# Tuning a nanobody against a HicA family toxin

The target is a bacterial HicA family toxin, the toxic partner in a type II toxin-antitoxin system. The binding site runs from a polar loop, across strands bearing histidine, methionine and proline, to a partly hydrophobic helix. The binder is a 120-residue nanobody. All structures and outcomes here are computed predictions, not measurements.

Target sequence: MKIKEFIRRLKRAGVTFVAHRSGSSHHMAYRGQRKTPVPVHEGQDYDDQFLREICKHLGLDPREIVP

Starting nanobody: DVQLVESGGGLVQPGGSLRLSCAASGDISRFMATGWYRQAPGKQRELVATIILGDMAYYADSVKGRFTISRDNAKNTVYLQMNSLRPEDTAVYYCNAVRLDDSGELEDYWGQGTLVTVSS

In silico complex, binder last:
């Protein structure tokens, strides 16, 4: 899945992304007290297993985000 | 201030192996992500591998199955084991670490880079 689509789905599921100053290699995703950095590189494809692990860290059902 | 120092680069023949090390001046368990990027001449820097919260490892498709990232918290060191090296793996490899500051902004730390050359 493309990282931009993944981020869009996380936001719809109630995940908040903190805007960062330029030059950061990651964006921070928050859901309640859970947080994880998410690498954001538009030129790279991310495998679904990695994206599902991010979902688990945020307390989301991975199958609802990355079927 | 955190410093990252890479080592282990060099010249190797195709099919060979190298192990990169990134020694941190501080406690690496405080970083949200630690990993490796590479940049070949004339190309954009790309993410090679990173360890994110709870030992969640990401690998670029081009290195998956050949490279293994690991970290040793007691030594404050991140490793990249590179096997079955190919000429297209030739690049300067950079260690990267990312931390949240007190204001909630992500801070990137970068090493100086170590050159890996894969050539006959």
């Amino acid at each position: 899945m493309k990282i931009k689509e993944f981020i869009r789905r996380l936001k719809r599921a109630g995940v908040t992304f903190v805007a960062h100053r330029s030059g950061s290699s990651h964006h921070m995703a928050y859901r309640g007290q859970r947080k994880t950095p998410v690498p954001v590189h538009e030129g790279q494809d991310y495998d679904d297993q990695f994206l599902r692990e991010i979902c688990k860290h945020l307390g989301l059902d991975p199958r609802e985000i990355v079927p | 201030d955190v410093q990252l120092v890479e080592s282990g680069g060099g010249l190797v023949q195709p099919g060979g192996s190298l192990r990169l090390s990134c020694a941190a001046s501080g406690d690496i368990s405080r970083f949200m992500a630690t990993g490796w990027y590479r940049q070949a001449p004339g190309k954009q820097r790309e993410l090679v591998a990173t360890i994110i919260l709870g030992d969640m490892a990401y690998y670029a498709d081009s290195v998956k199955g050949r490279f293994t990232i690991s970290r040793d918290n007691a030594k404050n060191t991140v490793y990249l084991q590179m096997n079955s090296l190919r000429p297209e793996d030739t690049a300067v490899y950079y260690c990267n670490a990312v931390r949240l500051d007190d204001s909630g902004e992500l801070e990137d730390y970068w090493g100086q880079g170590t050159l890996v050359t894969v050539s006959s």

Numbering is sequential along each chain and follows no antibody scheme. At the start, CDR3 lies over the target's His20–Met28 stretch, CDR1 meets the strands, and CDR2 spans from the target's Pro37 to the helix carrying Phe50 and His57. Each round is made from, and compared with, the best design so far, called the reference.

## CDR3 along the loop and strands

Round 1 makes Glu107Asp, at a CDR3 residue with no lasting hold on the target. There is reason to expect that binding becomes neither stronger nor weaker, and the change is not kept. The aspartate forms a salt bridge with the target's Arg21, and the binder's Asp55 gains a hydrogen bond to the target's His57. These pairings may only repay the cost of shedding water.

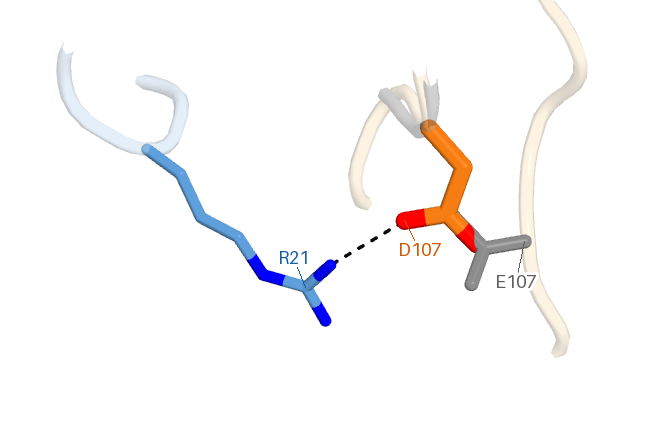
Glu107Asp beside the target's Arg21, with the old side chain gray, the new one orange and the target blue. Only one of the repeated predictions is pictured each time, with dashes for its possible hydrogen bonds; some don't hold up in repeat predictions, and the text doesn't count them.

Round 2 tries Leu100Gln, where the leucine rests against the target's Met28 and Lys35. Predicted affinity stays where it was, so the reference stands. Glutamine still leans on Met28 and hydrogen-bonds to the target's Tyr30 and Lys35, while the binder's Asp101 pairs with the target's Arg21. This looks like an even trade of hydrophobic contact for polar contact.

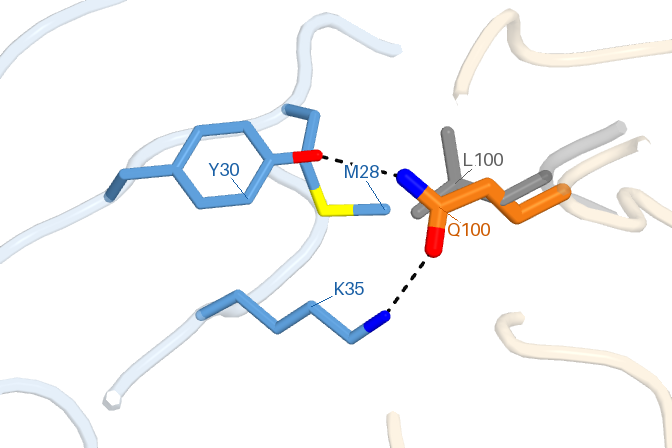
Leu100Gln with the target's Met28, Tyr30 and Lys35.

## CDR2 and CDR3 across the strands and helix

Round 3 combines Leu53Ala + Gly54Leu + Tyr58Trp + Leu106Phe. Leu53 covers the target's Thr36, Pro37 and His57, Gly54 has no regular partner, Tyr58 meets the target's Tyr46 and Phe50, and Leu106 lies on its His20 and His26–Met28. The variant is probably looser than the reference and is dropped. It has no reliably predicted placement on the target, and no single change can be blamed.

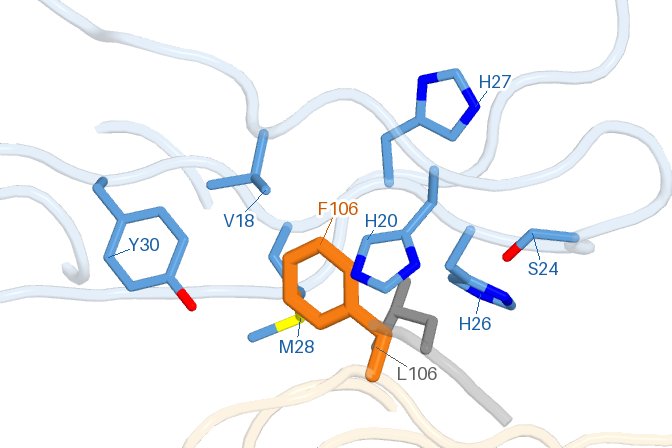
Leu106Phe amid the target's His20, His26, His27 and Met28.

Round 4 makes Leu53Tyr, replacing the leucine over the target's Thr36, Pro37 and His57. Modelled engagement likely remains steady, and leucine stays. Tyrosine keeps the same neighbours and adds a hydrogen bond to the backbone of the target's Lys35, suggesting room for a ring but little reward for one.

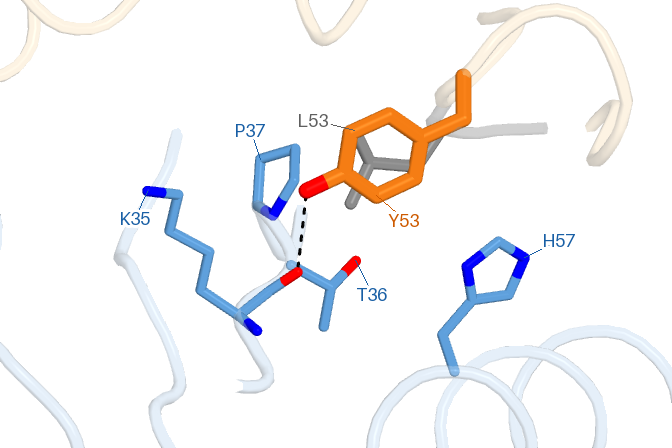
Leu53Tyr against the target's Lys35, Thr36, Pro37 and His57.

Round 5 tries Ile52Gln, where isoleucine nestles among the target's Pro37, Pro39 and Phe50. Against the reference, it is predicted to lose on binding and is set aside. No trustworthy binding geometry emerges, but two prolines and a phenyl ring would plausibly leave a buried amide without hydrogen-bond partners.

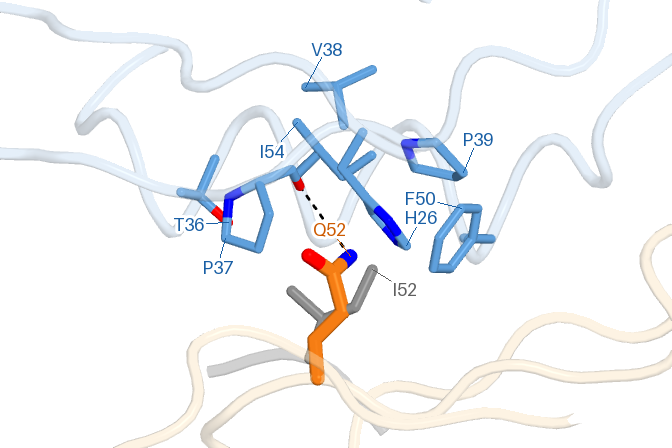
Ile52Gln among the target's Pro37, Pro39, Phe50 and Ile54.

Round 6 makes Ala57Ile, at a CDR2 residue that only grazes the target's Phe50. The variant is predicted to engage the target more strongly and becomes the reference. Isoleucine also just brushes Phe50, so the contacts do not explain the gain. A beta-branched side chain might steady the local backbone.

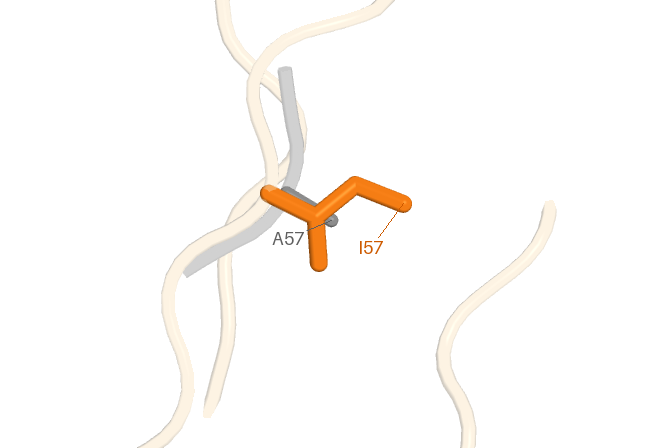
Ala57Ile, with no target residue near enough to draw.

## The Tyr46–Phe50 patch and the His26 strand of the target

Round 7 tries Tyr58Asp. In the reference, this CDR2 tyrosine lies against the target's Tyr46 and Phe50 and hydrogen-bonds to its Gln44. There is reason to expect weaker binding, and tyrosine is retained. Aspartate still touches Phe50 and bonds to the backbone of the target's Asp47, but loses Tyr46 and Gln44. Its nearness to Asp47's negative charge probably adds to the cost of removing the ring.

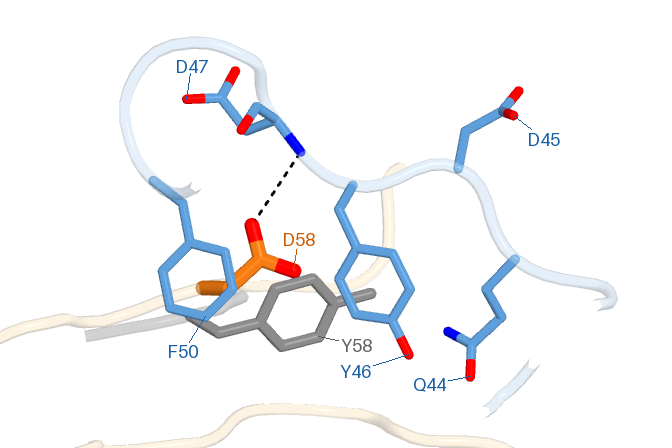
Tyr58Asp near the target's Gln44, Tyr46, Asp47 and Phe50.

Round 8 makes Leu106Ser, at the CDR3 leucine lying on the target's His26, His27 and Met28. Computed affinity rises, and the change joins Ala57Ile in the reference. Serine keeps contact with His26 and Met28, hydrogen-bonds to the His26 backbone, and bonds through its own backbone to the target's Arg21.

Elsewhere, the binder's Asp101 pairs with Arg21, and its Gly104 and Tyr58 gain hydrogen bonds to the target's Tyr30 and Asp45 respectively, while its Asp108 lets go of the target's Ser24. The gain may come from CDR3 resettling as a whole.

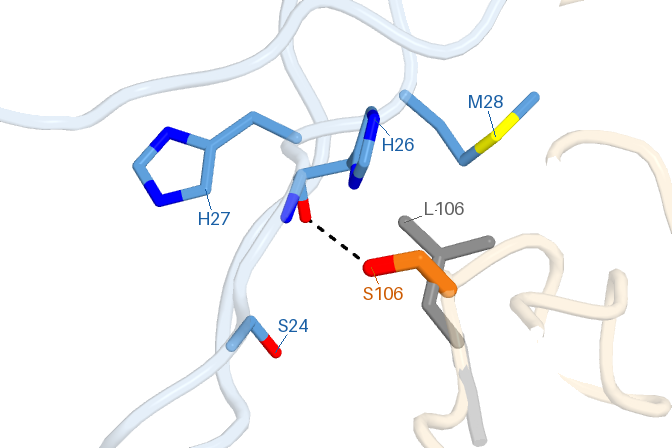
Leu106Ser with the target's Ser24, His26, His27 and Met28.

Round 9 tries Tyr58Asn. The tyrosine now bonds to the target's Gln44 and Asp45 backbone as well as meeting Tyr46 and Phe50. The prediction is a looser complex, so the change is discarded. Asparagine reaches both aromatic residues but makes neither hydrogen bond. Since it is neutral, charge repulsion cannot be the whole story at this position.

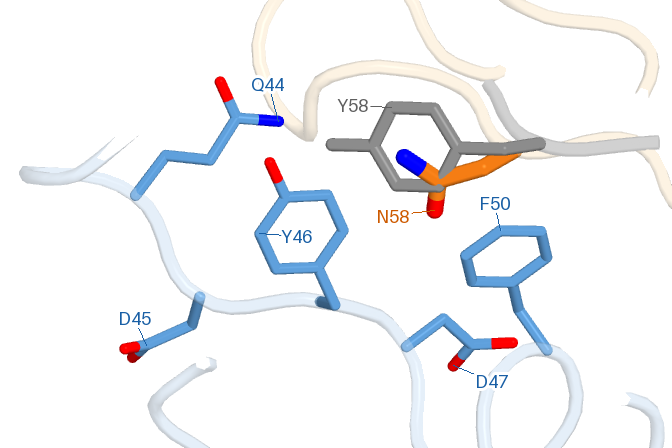
Tyr58Asn facing the target's Gln44, Asp45, Tyr46 and Phe50.

Round 10 makes Tyr58Lys, starting from the same tyrosine contacts. Predicted engagement fades sharply, and the reference holds. Lysine lies along the target's Tyr46 and Phe50 without the hydrogen bonds, and the binder's Glu105 loses its bonds to the backbone of the target's His20 and Arg21. A flexible chain seems a poor substitute for a rigid, hydroxyl-tipped ring, even with acidic target residues nearby.

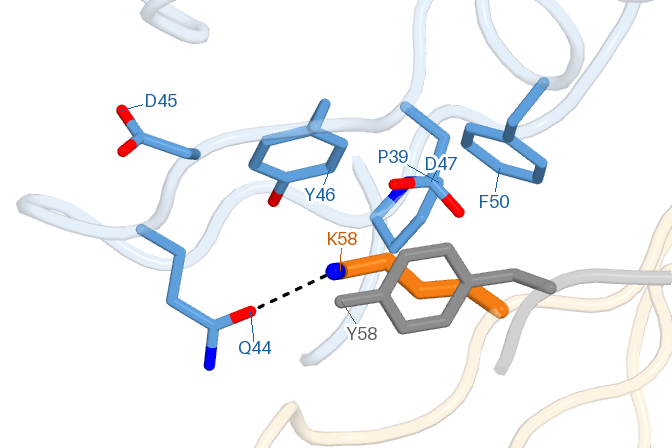
Tyr58Lys alongside the target's Gln44, Asp45, Tyr46, Asp47 and Phe50.

## Around the target's Arg21 and Met28

Round 11 combines Asp55Ser + Leu100Gln + Glu105Ile + Ser106Leu. Asp55 has no persistent partner, and Leu100 rests on the target's Met28 and Lys35. Glu105 touches the target's Val18 and His20 and hydrogen-bonds to His20 and Arg21, while Ser106 holds its round 8 contacts. Against the reference, the combination is predicted to win on binding, and all four changes carry forward.

Ser55 skims the target's Glu53, Gln100 again bonds to its Tyr30 and Lys35, and Ile105 lies against His20 and Arg21. The restored Leu106 covers the target's His26–Met28 and Pro37, though the binder's Gly104 loses its bond to Tyr30. Gln100 alone was neutral and serine previously outdid leucine at 106, so context probably matters. Ile105 and Leu106 may work as a hydrophobic pair, but no change can be credited individually.

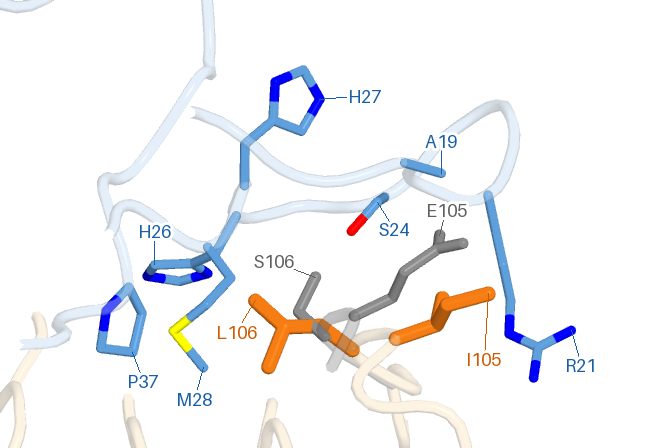
Ser106Leu and Glu105Ile with the target's Arg21, His26, His27, Met28 and Pro37.

Round 12 tries Met32Gln in CDR1, where methionine contacts the target's Met28, Lys35 and Pro37. The variant is expected to engage about as strongly as the reference and is not adopted. Glutamine keeps only Pro37, which suggests that the methionine's other contacts contribute little.

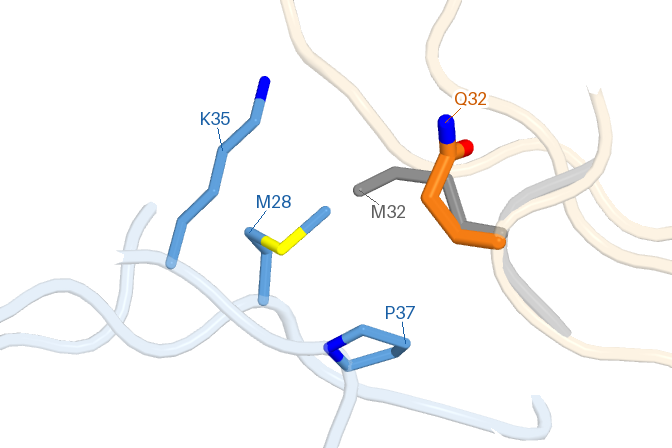
Met32Gln beside the target's Met28, Lys35 and Pro37.

Round 13 makes Ile105Asp, at the isoleucine resting on the target's His20 and Arg21. There is reason to expect weaker binding, so isoleucine remains. Aspartate touches both residues and even forms a salt bridge with Arg21. Presumably that pairing does not make up for desolvating a carboxylate and giving up nonpolar surface.

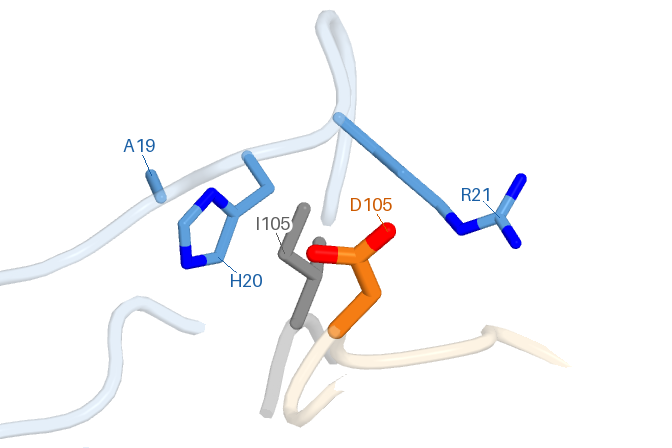
Ile105Asp next to the target's Ala19, His20 and Arg21.

## The target's prolines and the Ser25–His26 edge

Round 14 combines Leu53Tyr + Tyr58Pro + Tyr59Phe + Asn96Gln. Leu53 sits on the target's Thr36, Pro37 and His57, and Tyr58 on its Gln44, Tyr46 and Phe50. Tyr59 only brushes the target's Asp47, and Asn96 its Ser25 and His26. Predicted affinity falls steeply, and none of the changes is kept.

Tyr53 repeats its round 4 contacts, Phe59 stays peripheral and Gln96 bonds to Ser25. Pro58 has no stable contact, and the binder's Asp101 loses its salt bridge to the target's Arg21. Earlier rounds make the loss of Tyr58 the leading suspect, although it is not isolated here.

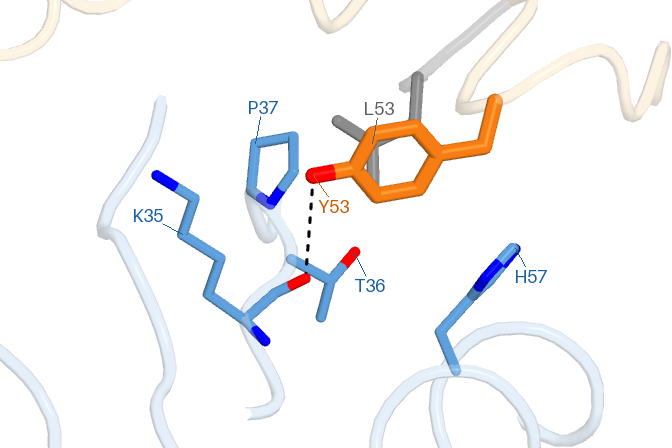
Leu53Tyr with the target's Lys35, Thr36, Pro37 and His57.

Round 15 tries Ile52Phe, at the isoleucine among the target's Pro37, Pro39 and Phe50. The modelled complex is much looser, and the reference is unchanged. The ring keeps Pro37 and Phe50 but exchanges Pro39 for the target's His26, which the binder's Ala33 no longer contacts. Hydrophobicity alone seems insufficient, as the ring is probably the wrong shape for this space.

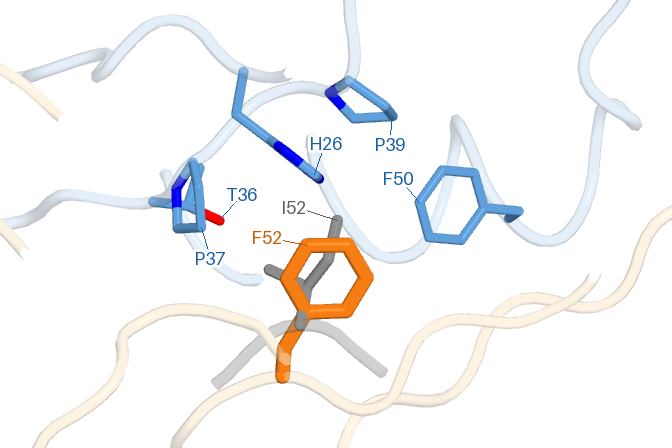
Ile52Phe among the target's His26, Pro37, Pro39 and Phe50.

Round 16 combines Ala33Ser + Ile52Leu + Ser55Met + Asp108Thr. Ala33 touches the target's His26, Ile52 its two prolines and Phe50, and Ser55 just reaches its Glu53. Asp108 hydrogen-bonds to the target's Ser24 and Ser25. Predicted engagement fades markedly, and the set is rejected.

Ser33 adds a hydrogen bond to His26 and Met55 grazes the target's His57, but Leu52 loses Pro37 and Thr108 gives up the bonds to both serines. Either loss could matter, and their effects cannot be separated.

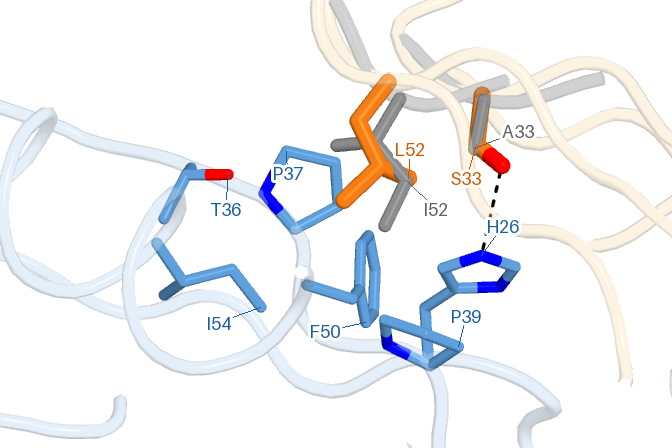
Ile52Leu and Ala33Ser near the target's His26, Pro37, Pro39 and Phe50.

## The whole interface

The best design is the round 11 variant, which is predicted to bind far better than the starting nanobody and has a confidently modelled interface. Its net changes are Asp55Ser + Ala57Ile + Leu100Gln + Glu105Ile, with position 106 back to leucine.

Final nanobody: DVQLVESGGGLVQPGGSLRLSCAASGDISRFMATGWYRQAPGKQRELVATIILGSMIYYADSVKGRFTISRDNAKNTVYLQMNSLRPEDTAVYYCNAVRQDDSGILEDYWGQGTLVTVSS

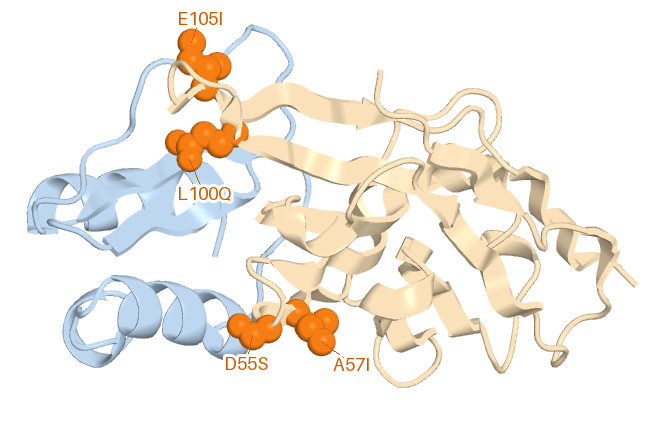
The final complex, with the target pale blue, the binder pale orange and side chains that differ from the start as orange spheres.

In CDR2, the predictions favor isoleucine at 52, fitted against the target's Pro37, Pro39 and Phe50, and tyrosine at 58, offering a ring to the target's Tyr46 and Phe50 and a hydrogen bond to its Gln44. Every variant that replaces either fares worse. Isoleucine is preferred to alanine at 57 despite minimal contact, while 53 accepts leucine or tyrosine and 32 accepts methionine or glutamine.

In CDR3, the favored combination puts Ile105 on the target's His20 and Arg21 and Leu106 over its His26–Met28, although serine at 106 does better in an earlier background. Around them, Gln100 bonds to the target's Tyr30 and Lys35, Asp101 to its Arg21, and Asp108 to its Ser24 and Ser25.

The predictions argue against a polar or bulky aromatic side chain at 52, a short polar or charged one at 58, and aspartate at 105. An added salt bridge or hydrogen bond often brings no predicted gain on this surface, so they favor securing close nonpolar fit first and placing polar contacts around it.